Student: The target is a DUF4357 domain-containing protein from Eubacteriales: MDFYMKSAKNNYLARLTYTEGQFVLKKGSTVSQNVSNHFKSYKTVIKRREEAGIKDDELTLKKDIVFNSSSVAGEFVCGSSCNGPSSWKTESGITLKEWMQSL

The starting design is an antibody Fv, numbered sequentially along its heavy (H:) and light (L:) chains: VH: EVQLLESGGGLVQPGGSLRLSCAASGIEYDPFPRQYWVRQAPGKGLEWIGSIIPALGGLTYYADSAKGRFTISRDNSKNTLYLQMNSLRAEDTAVYYCARILDDDILFLELWGQGTLVTVSS VL: DIQMTQSPSSLSASVGDRVTITCQASESISTNRLAWYQQKPGKAPKLLIYRASTLQSGVPSRFSGSGSGTDFTLTISSLQPEDFATYYCQQRTAGLNQKLTFGGGTKVEIK

Folding the sequences together gives this model.
Amino acid sequence: MDFYMKSAKNNYLARLTYTEGQFVLKKGSTVSQNVSNHFKSYKTVIKRREEAGIKDDELTLKKDIVFNSSSVAGEFVCGSSCNGPSSWKTESGITLKEWMQSL
Amino acid sequence: EVQLLESGGGLVQPGGSLRLSCAASGIEYDPFPRQYWVRQAPGKGLEWIGSIIPALGGLTYYADSAKGRFTISRDNSKNTLYLQMNSLRAEDTAVYYCARILDDDILFLELWGQGTLVTVSS
Amino acid sequence: DIQMTQSPSSLSASVGDRVTITCQASESISTNRLAWYQQKPGKAPKLLIYRASTLQSGVPSRFSGSGSGTDFTLTISSLQPEDFATYYCQQRTAGLNQKLTFGGGTKVEIK
């Protein structure tokens, strides 16, 4: 099942695939330019972006990245604190939280 | 085999309207990859017109030459991209291509349609 | 907006010649965002080189790309009859919008 986050203001658009308890952030996803230093995981987000090849103004994933949490995936994308279950939405606009409750 | 096929080109008078279509075949609808319109006036170079990302109601971007006159949209059930062109001018005479990214690791236009000719004649 | 200036606009060459085409960006760009296309008369463009220097699958090794910053080069080491075409450089912007800008093109003709 595919979920999306976007922000025209903060210039990101990402696709997250849920499969068997794992969240896969898909290649071609675009992440925010800046990473806020106002949340606890900001150093980890910077490090993971560097490991993924997002070191400069190249803001697009070249490879899929696996996350165990939709909130951690969301923080990677938006560069700030993120409530994954409420932020990730299907193409039709159903939140990840709502979708998971319907299983 | 993945293919893009443009249609809807033809002769139109200045001030008129035309809708171009780009049907994708051999690939299922995917709301994520960017899709593009690029045109080429006779004997001239390539010009980006605009693009769409279909996800979450769609995000569209336009070149200055197209803003306010052209609208990019999709029919997702038909896996078809559209370019609605209004207030056409002689300088809009061109072959119109649809194109798309196939490999998001590459992020360049790997797949192109054959093009459709639009002639705006006064 | 970033502008791409190609030179020359046209050239005449013989089979076997080494051909060099240049592209200049109005400001420094990442090599990741620069590509070259080939277009033959009556056909759609074909991607040749992406990320400034990486050959697309199926493109002959006589084609090569180089450059960085504002200056980029496409080279054909030994021109073949099927290489007579128009060549375009193209950049894309970073971020979400990923605007495309093409150079004016370089027509390679038989001398």

How does it sit?

Tutor: All structures and binding outcomes here are model predictions, not assay measurements. Unprefixed residues are the target's. H:Phe32 and H:Leu56 rest on a strand surface around Tyr4, Lys6 and Leu13, while H:Asp30 pairs with Arg15. CDR-H3 meets the loops at Lys27 and Thr60, and the light chain reaches Asp57 and Glu58. Each candidate is compared with the reference, the best design so far.

Student: Does H:leucine 56 to alanine give the target a stronger partner?

Tutor: No, a weaker one is predicted. This CDR-H2 leucine nestles against Tyr4, Lys6 and Glu91, with a backbone hydrogen bond to Lys6. Alanine probably leaves that space underfilled, though the candidate has no reliable placement.

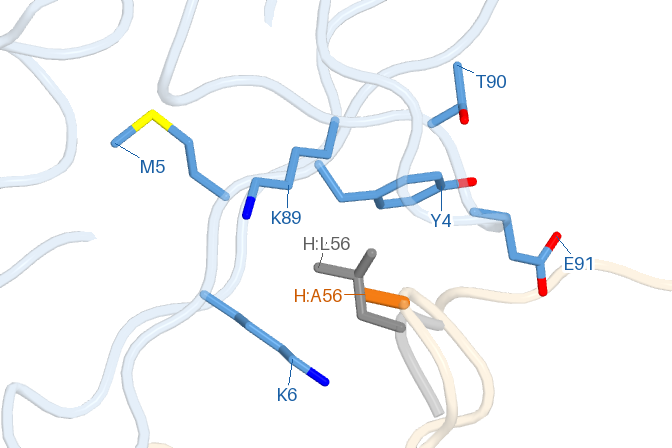
H:leucine 56 to alanine near Tyr4, Lys6 and Glu91, with the old side chain gray, the new orange and target residues blue. The close-ups each come from a single predicted structure, whose polar contacts are dashed; the text follows the consensus of the predictions, so the two can differ.

Student: Is the candidate with H:proline 54 to arginine and L:glycine 95 to proline a stronger binder?

Tutor: No, it is modelled as weaker. The originals only graze the target, H:Pro54 at Glu91 and L:Gly95 at Thr30 and Leu59. Either swap could reshape its loop, but the docking is too uncertain to say.

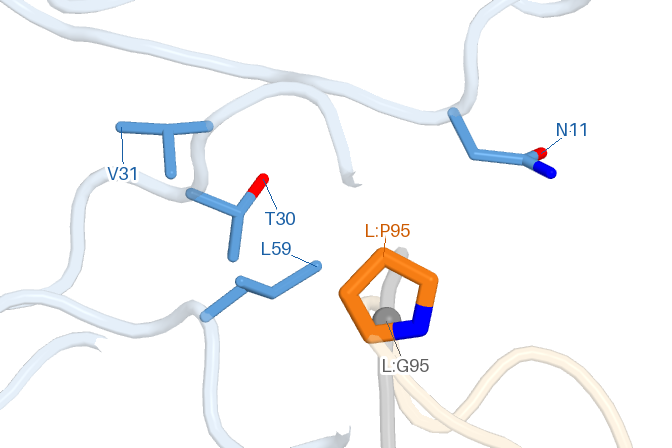
L:glycine 95 to proline near Thr30 and Leu59.

Student: Would H:phenylalanine 32 to isoleucine with H:leucine 56 to tyrosine loosen the grip?

Tutor: Yes, the predicted grip loosens. Both originals lean on Tyr4, so two parts of one patch change together, and no dependable arrangement emerges.

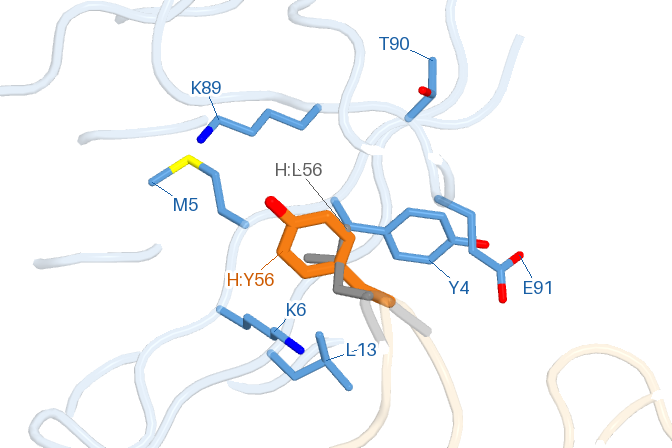
H:leucine 56 to tyrosine near Tyr4, Lys6 and Glu91.

Student: Does H:phenylalanine 32 to isoleucine alone bind less or more avidly?

Tutor: Far less avidly, by prediction. This CDR-H1 ring spans Tyr4, Leu13, Ala14, Arg15, Gly28 and Ser29. The smaller isoleucine may not hold that patch in this design, although its position is uncertain.

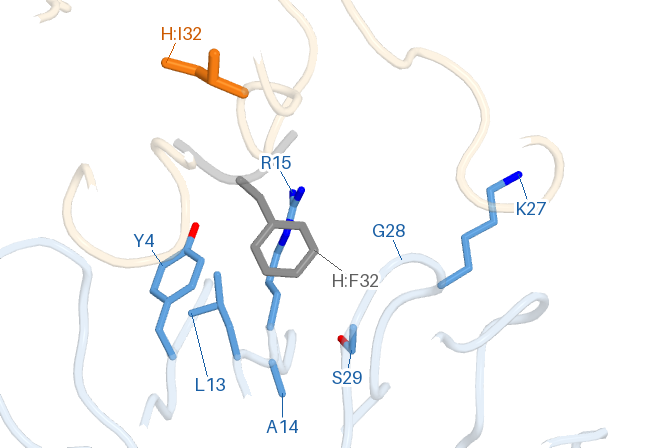
H:phenylalanine 32 to isoleucine near Tyr4, Leu13 and Arg15, with the candidate overlaid on the earlier pose.

Student: Do H:proline 33 to glutamate and L:arginine 33 to histidine make a stronger partner?

Tutor: Yes, a stronger one is predicted, and both carry into the new reference. H:Pro33 brushes Arg15, whereas glutamate has no lasting contact. L:His33 trades arginine's salt bridge with Asp57 for packing and a hydrogen bond to that residue's backbone.

Elsewhere, H:Arg34 gains hydrogen bonds to Thr30 and Thr60, and H:Asp104 a backbone bond to Lys62. L:Arg92 escapes the like charge of Lys62, while H:Asp103 loses its salt bridge to Lys27. The interface seems to resettle, and neither swap can be credited alone.

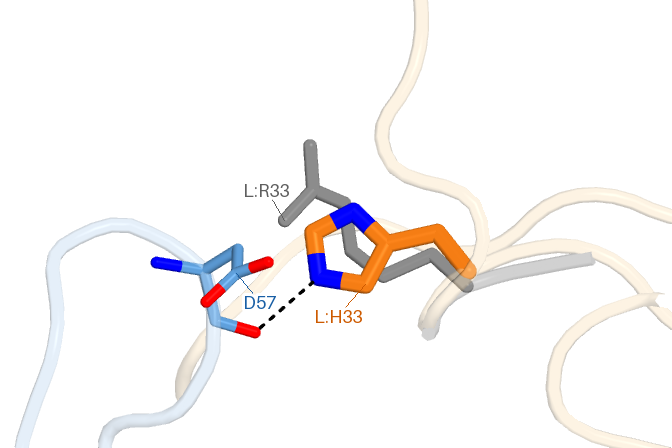
L:arginine 33 to histidine beside Asp57, with the earlier binder overlaid on the candidate's pose.

Student: Is L:leucine 96 to proline a stronger binder?

Tutor: No, it computes as weaker. Proline keeps this CDR-L3 leucine's contacts with Asn11, Tyr12, Leu13 and Thr30, but the newly gained hydrogen bonds from H:Arg34 and H:Asp104 disappear. Its rigid ring may shift how the Fv sits.

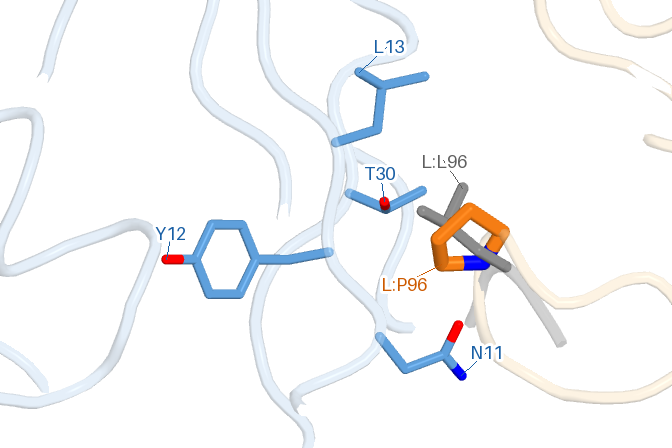
L:leucine 96 to proline near Asn11, Tyr12, Leu13 and Thr30.

Student: Would H:aspartate 30 to leucine lose grip?

Tutor: Yes, a looser grip is expected. Uncharged leucine cannot replace the salt bridge to Arg15. The H:Tyr29 bond to Glu91, H:Pro31 packing on Tyr4 and the H:Leu56 bond to Lys6 also go, suggesting that the charge pair steadies this whole edge.

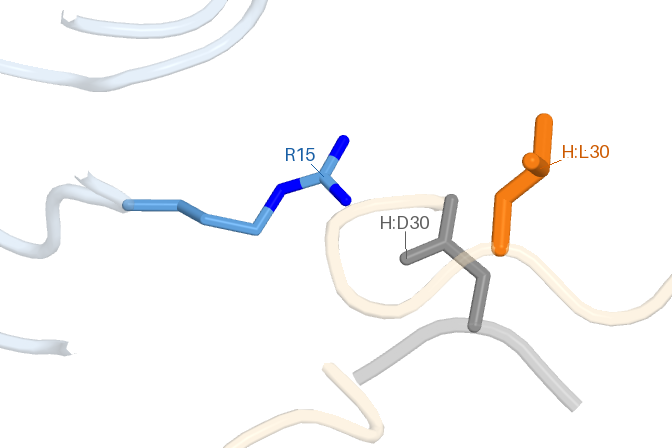
H:aspartate 30 to leucine beside Arg15.

Student: Does H:glutamate 33 to phenylalanine bind less or more avidly?

Tutor: Less avidly, in the model. Neither residue holds the target, so the effect is presumably indirect. H:Asp103 and H:Asp104 gain salt bridges to Lys27, but CDR-H1 loses contacts with Glu91, Tyr4 and Thr30.

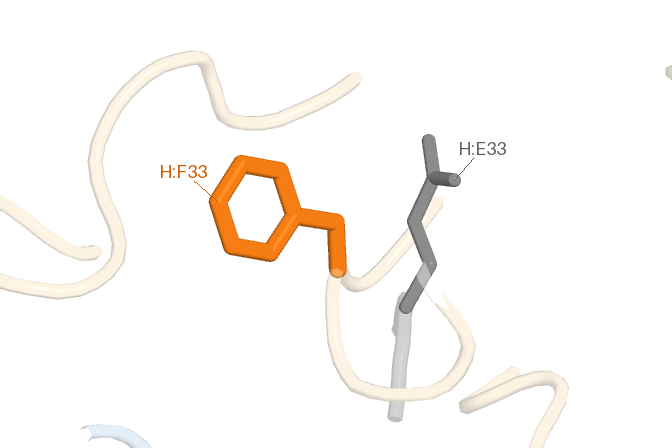
H:glutamate 33 to phenylalanine, with no target residue close enough to draw.

Student: Does H:arginine 34 to threonine offer a stronger partner?

Tutor: No, a weaker one is predicted. Arginine hydrogen-bonds to Thr30 and Thr60, and threonine is probably too short to reach them. A new backbone bond from H:Ala55 to Lys6 evidently does not compensate.

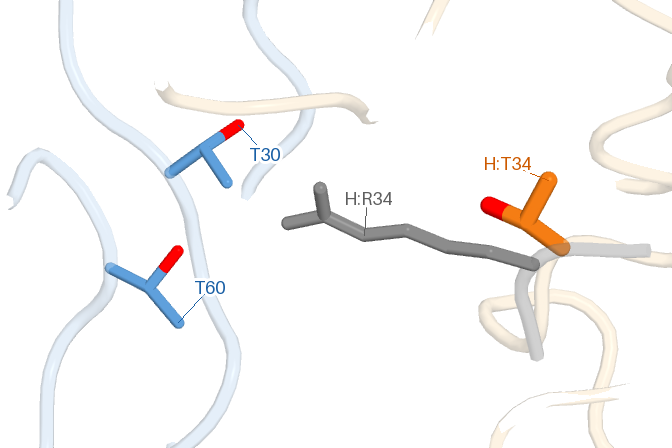
H:arginine 34 to threonine near Thr30 and Thr60.

Student: Is H:leucine 56 to lysine with L:serine 30 to glycine a stronger binder?

Tutor: No, it is modelled as far weaker. Lysine puts a positive charge where leucine packs against Lys6, and glycine removes a serine that hydrogen-bonds to Asp57. Either could hurt, and there is no trustworthy complex to inspect.

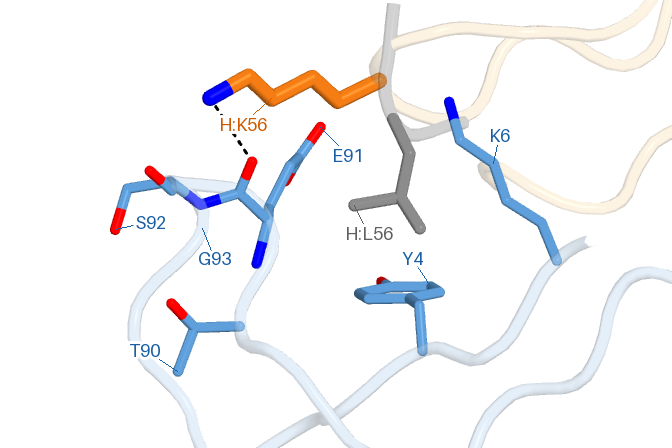
H:leucine 56 to lysine near Tyr4, Lys6 and Glu91.

Student: Would H:aspartate 105 to arginine with H:leucine 107 to tryptophan lose grip?

Tutor: Yes, the predicted grip loosens greatly. In the reference, H:Asp105 pairs with Lys27 and H:Leu107 rests on Thr60. Charge reversal and crowding are both plausible causes, but the candidate's placement is unresolved.

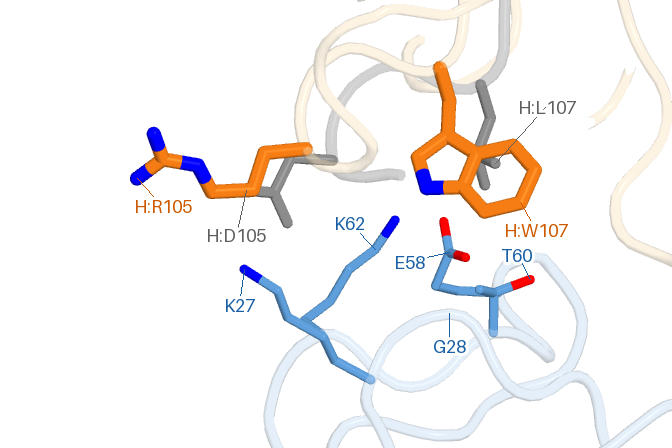
H:aspartate 105 to arginine and H:leucine 107 to tryptophan near Lys27, Thr60 and Lys62.

Student: Does H:arginine 34 to asparagine bind less or more avidly?

Tutor: Far less avidly, the model predicts, with no convincing fit. Asparagine can donate hydrogen bonds but likely lacks arginine's reach to Thr30 and Thr60.

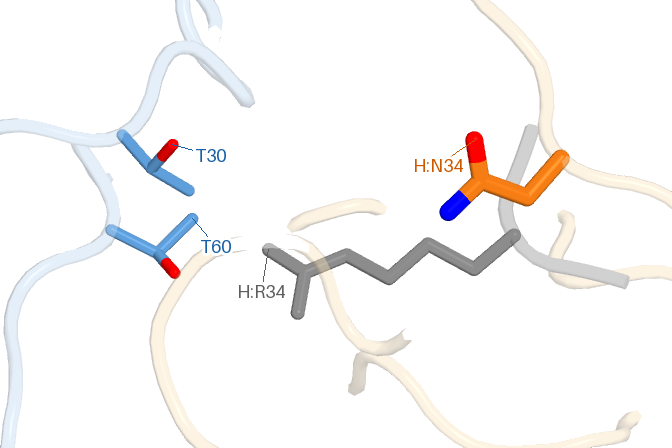
H:arginine 34 to asparagine near Thr30 and Thr60.

Student: Does H:arginine 34 to methionine make a stronger partner?

Tutor: No, the computed partner is weaker. Both threonine bonds vanish, along with L:Leu96 packing on Thr30. Methionine is long but offers no side-chain donor, so this position appears to need both length and hydrogen bonding.

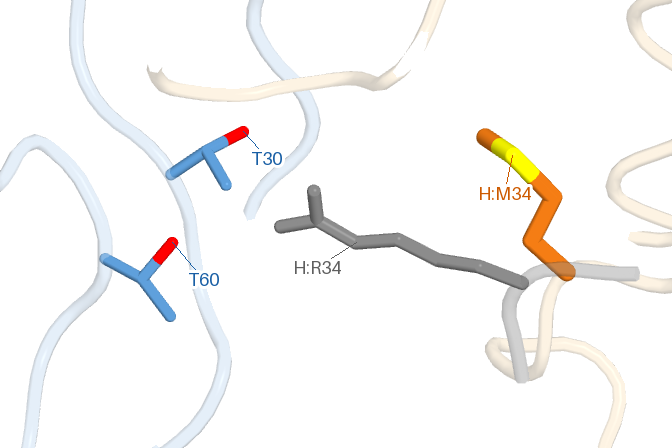
H:arginine 34 to methionine near Thr30 and Thr60.

Student: Is H:aspartate 104 to valine a stronger binder?

Tutor: Yes, it is predicted to be stronger and becomes the reference. Valine keeps the Gly28 contact and the backbone bond to Lys62, and adds packing on Lys27, while H:Ala55 gains a backbone bond to Lys6. The aspartate has no salt bridge in the previous reference, so a nonpolar group against lysine's hydrocarbon stem may serve better.

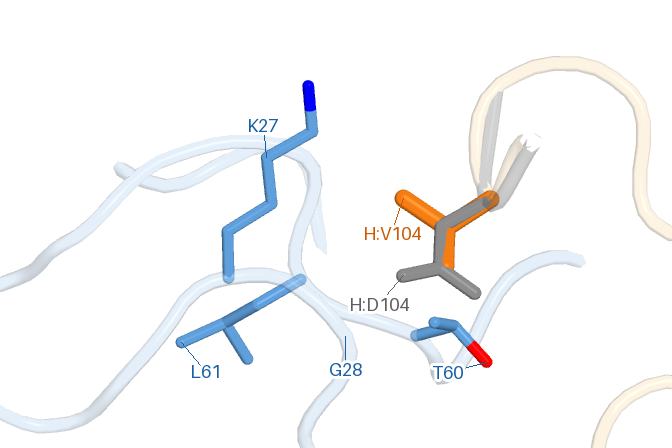
H:aspartate 104 to valine near Lys27, Gly28 and Thr60.

Student: On this reference, would H:phenylalanine 32 to isoleucine lose grip?

Tutor: No, the predicted grip tightens greatly, and the swap is kept. Isoleucine retains Tyr4, Leu13, Arg15 and Gly28 but releases Ala14 and Ser29. H:Leu56 now also meets Met5, H:Leu59 meets Leu13, and H:Val104 moves from Gly28 to Thr60. The H:Ala55 bond and H:Asp105 salt bridge go.

The smaller side chain may let its neighbors settle closer. Since the same swap fares far worse in the starting design, its benefit apparently depends on one or more of the swaps kept since.

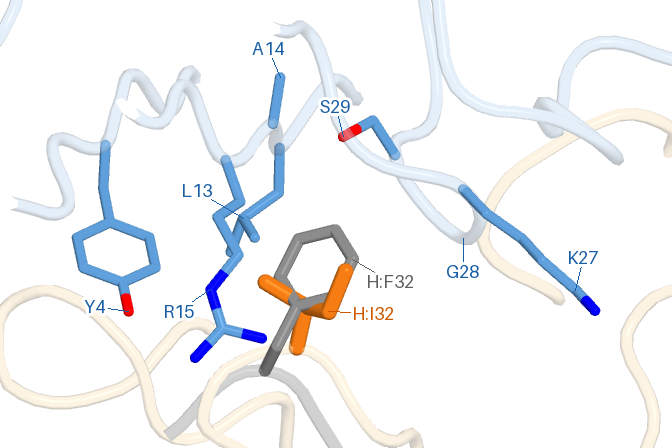
H:phenylalanine 32 to isoleucine near Tyr4, Leu13, Arg15 and Gly28.

Student: Does L:leucine 96 to proline with L:lysine 99 to arginine bind less or more avidly?

Tutor: Far less avidly, by prediction. Proline preserves contact with Asn11, Tyr12 and Thr30, and neither residue at L:99 engages the target. H:Arg34 loses its Thr30 bond, as with proline alone, but that hardly explains so large a drop.

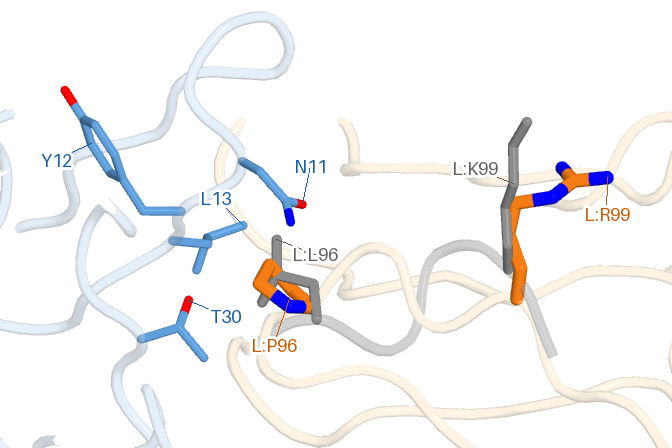
L:leucine 96 to proline and L:lysine 99 to arginine near Asn11, Tyr12 and Thr30.

Student: Do L:threonine 93 to aspartate and L:leucine 96 to proline give a stronger partner?

Tutor: No, a far weaker one is expected. L:93 has no stable contact either way, and proline keeps only Asn11. Both H:Arg34 bonds go, as does one from framework H:Tyr61 to Asn11. Proline is again suspect, though aspartate may contribute.

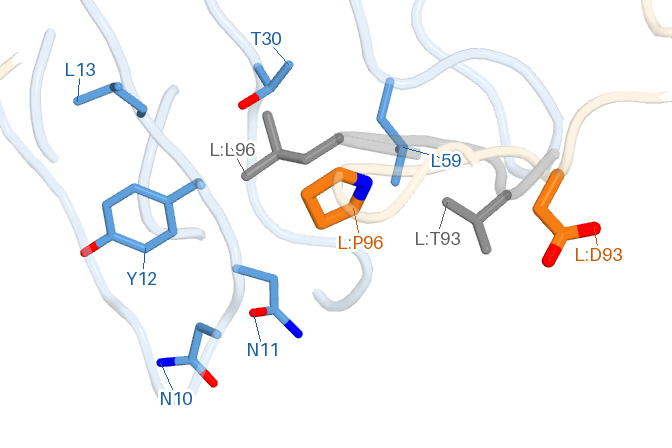
L:threonine 93 to aspartate and L:leucine 96 to proline near Asn11, Tyr12 and Thr30.

Student: Which design is best overall?

Tutor: The one carrying H:Ile32, H:Glu33, H:Val104 and L:His33. Its interface is confidently modelled, and its predicted binding is far better than the start's: VH: EVQLLESGGGLVQPGGSLRLSCAASGIEYDPIERQYWVRQAPGKGLEWIGSIIPALGGLTYYADSAKGRFTISRDNSKNTLYLQMNSLRAEDTAVYYCARILDVDILFLELWGQGTLVTVSS VL: DIQMTQSPSSLSASVGDRVTITCQASESISTNHLAWYQQKPGKAPKLLIYRASTLQSGVPSRFSGSGSGTDFTLTISSLQPEDFATYYCQQRTAGLNQKLTFGGGTKVEIK

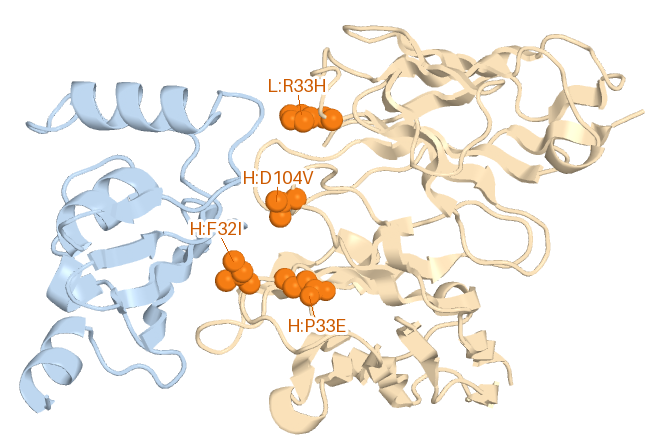
The final complex, with the target pale blue, the binder pale orange and side chains that differ from the start as orange spheres.

Student: So what does this target want from a binder?

Tutor: The predictions favor nonpolar packing around Tyr4, Lys6 and Leu13, from leucine at H:56 and, alongside the other kept swaps, isoleucine at H:32. Around that patch they favor an acid at H:30 for Arg15, a long hydrogen-bond donor at H:34 for Thr30 and Thr60, and a small hydrophobic side chain at H:104 against Lys27. Asp57 is met by polar L:Ser30, L:Asn32 and L:His33, and Glu58 by L:Arg92, though none of these is varied alone.

They disfavor alanine at H:56, leucine at H:30, phenylalanine at H:33, proline at L:96, and shorter or nonpolar replacements for H:Arg34. Adding salt bridges to Lys27 is no guarantee of improvement, and a swap rejected in one design can be worth revisiting once the interface has shifted.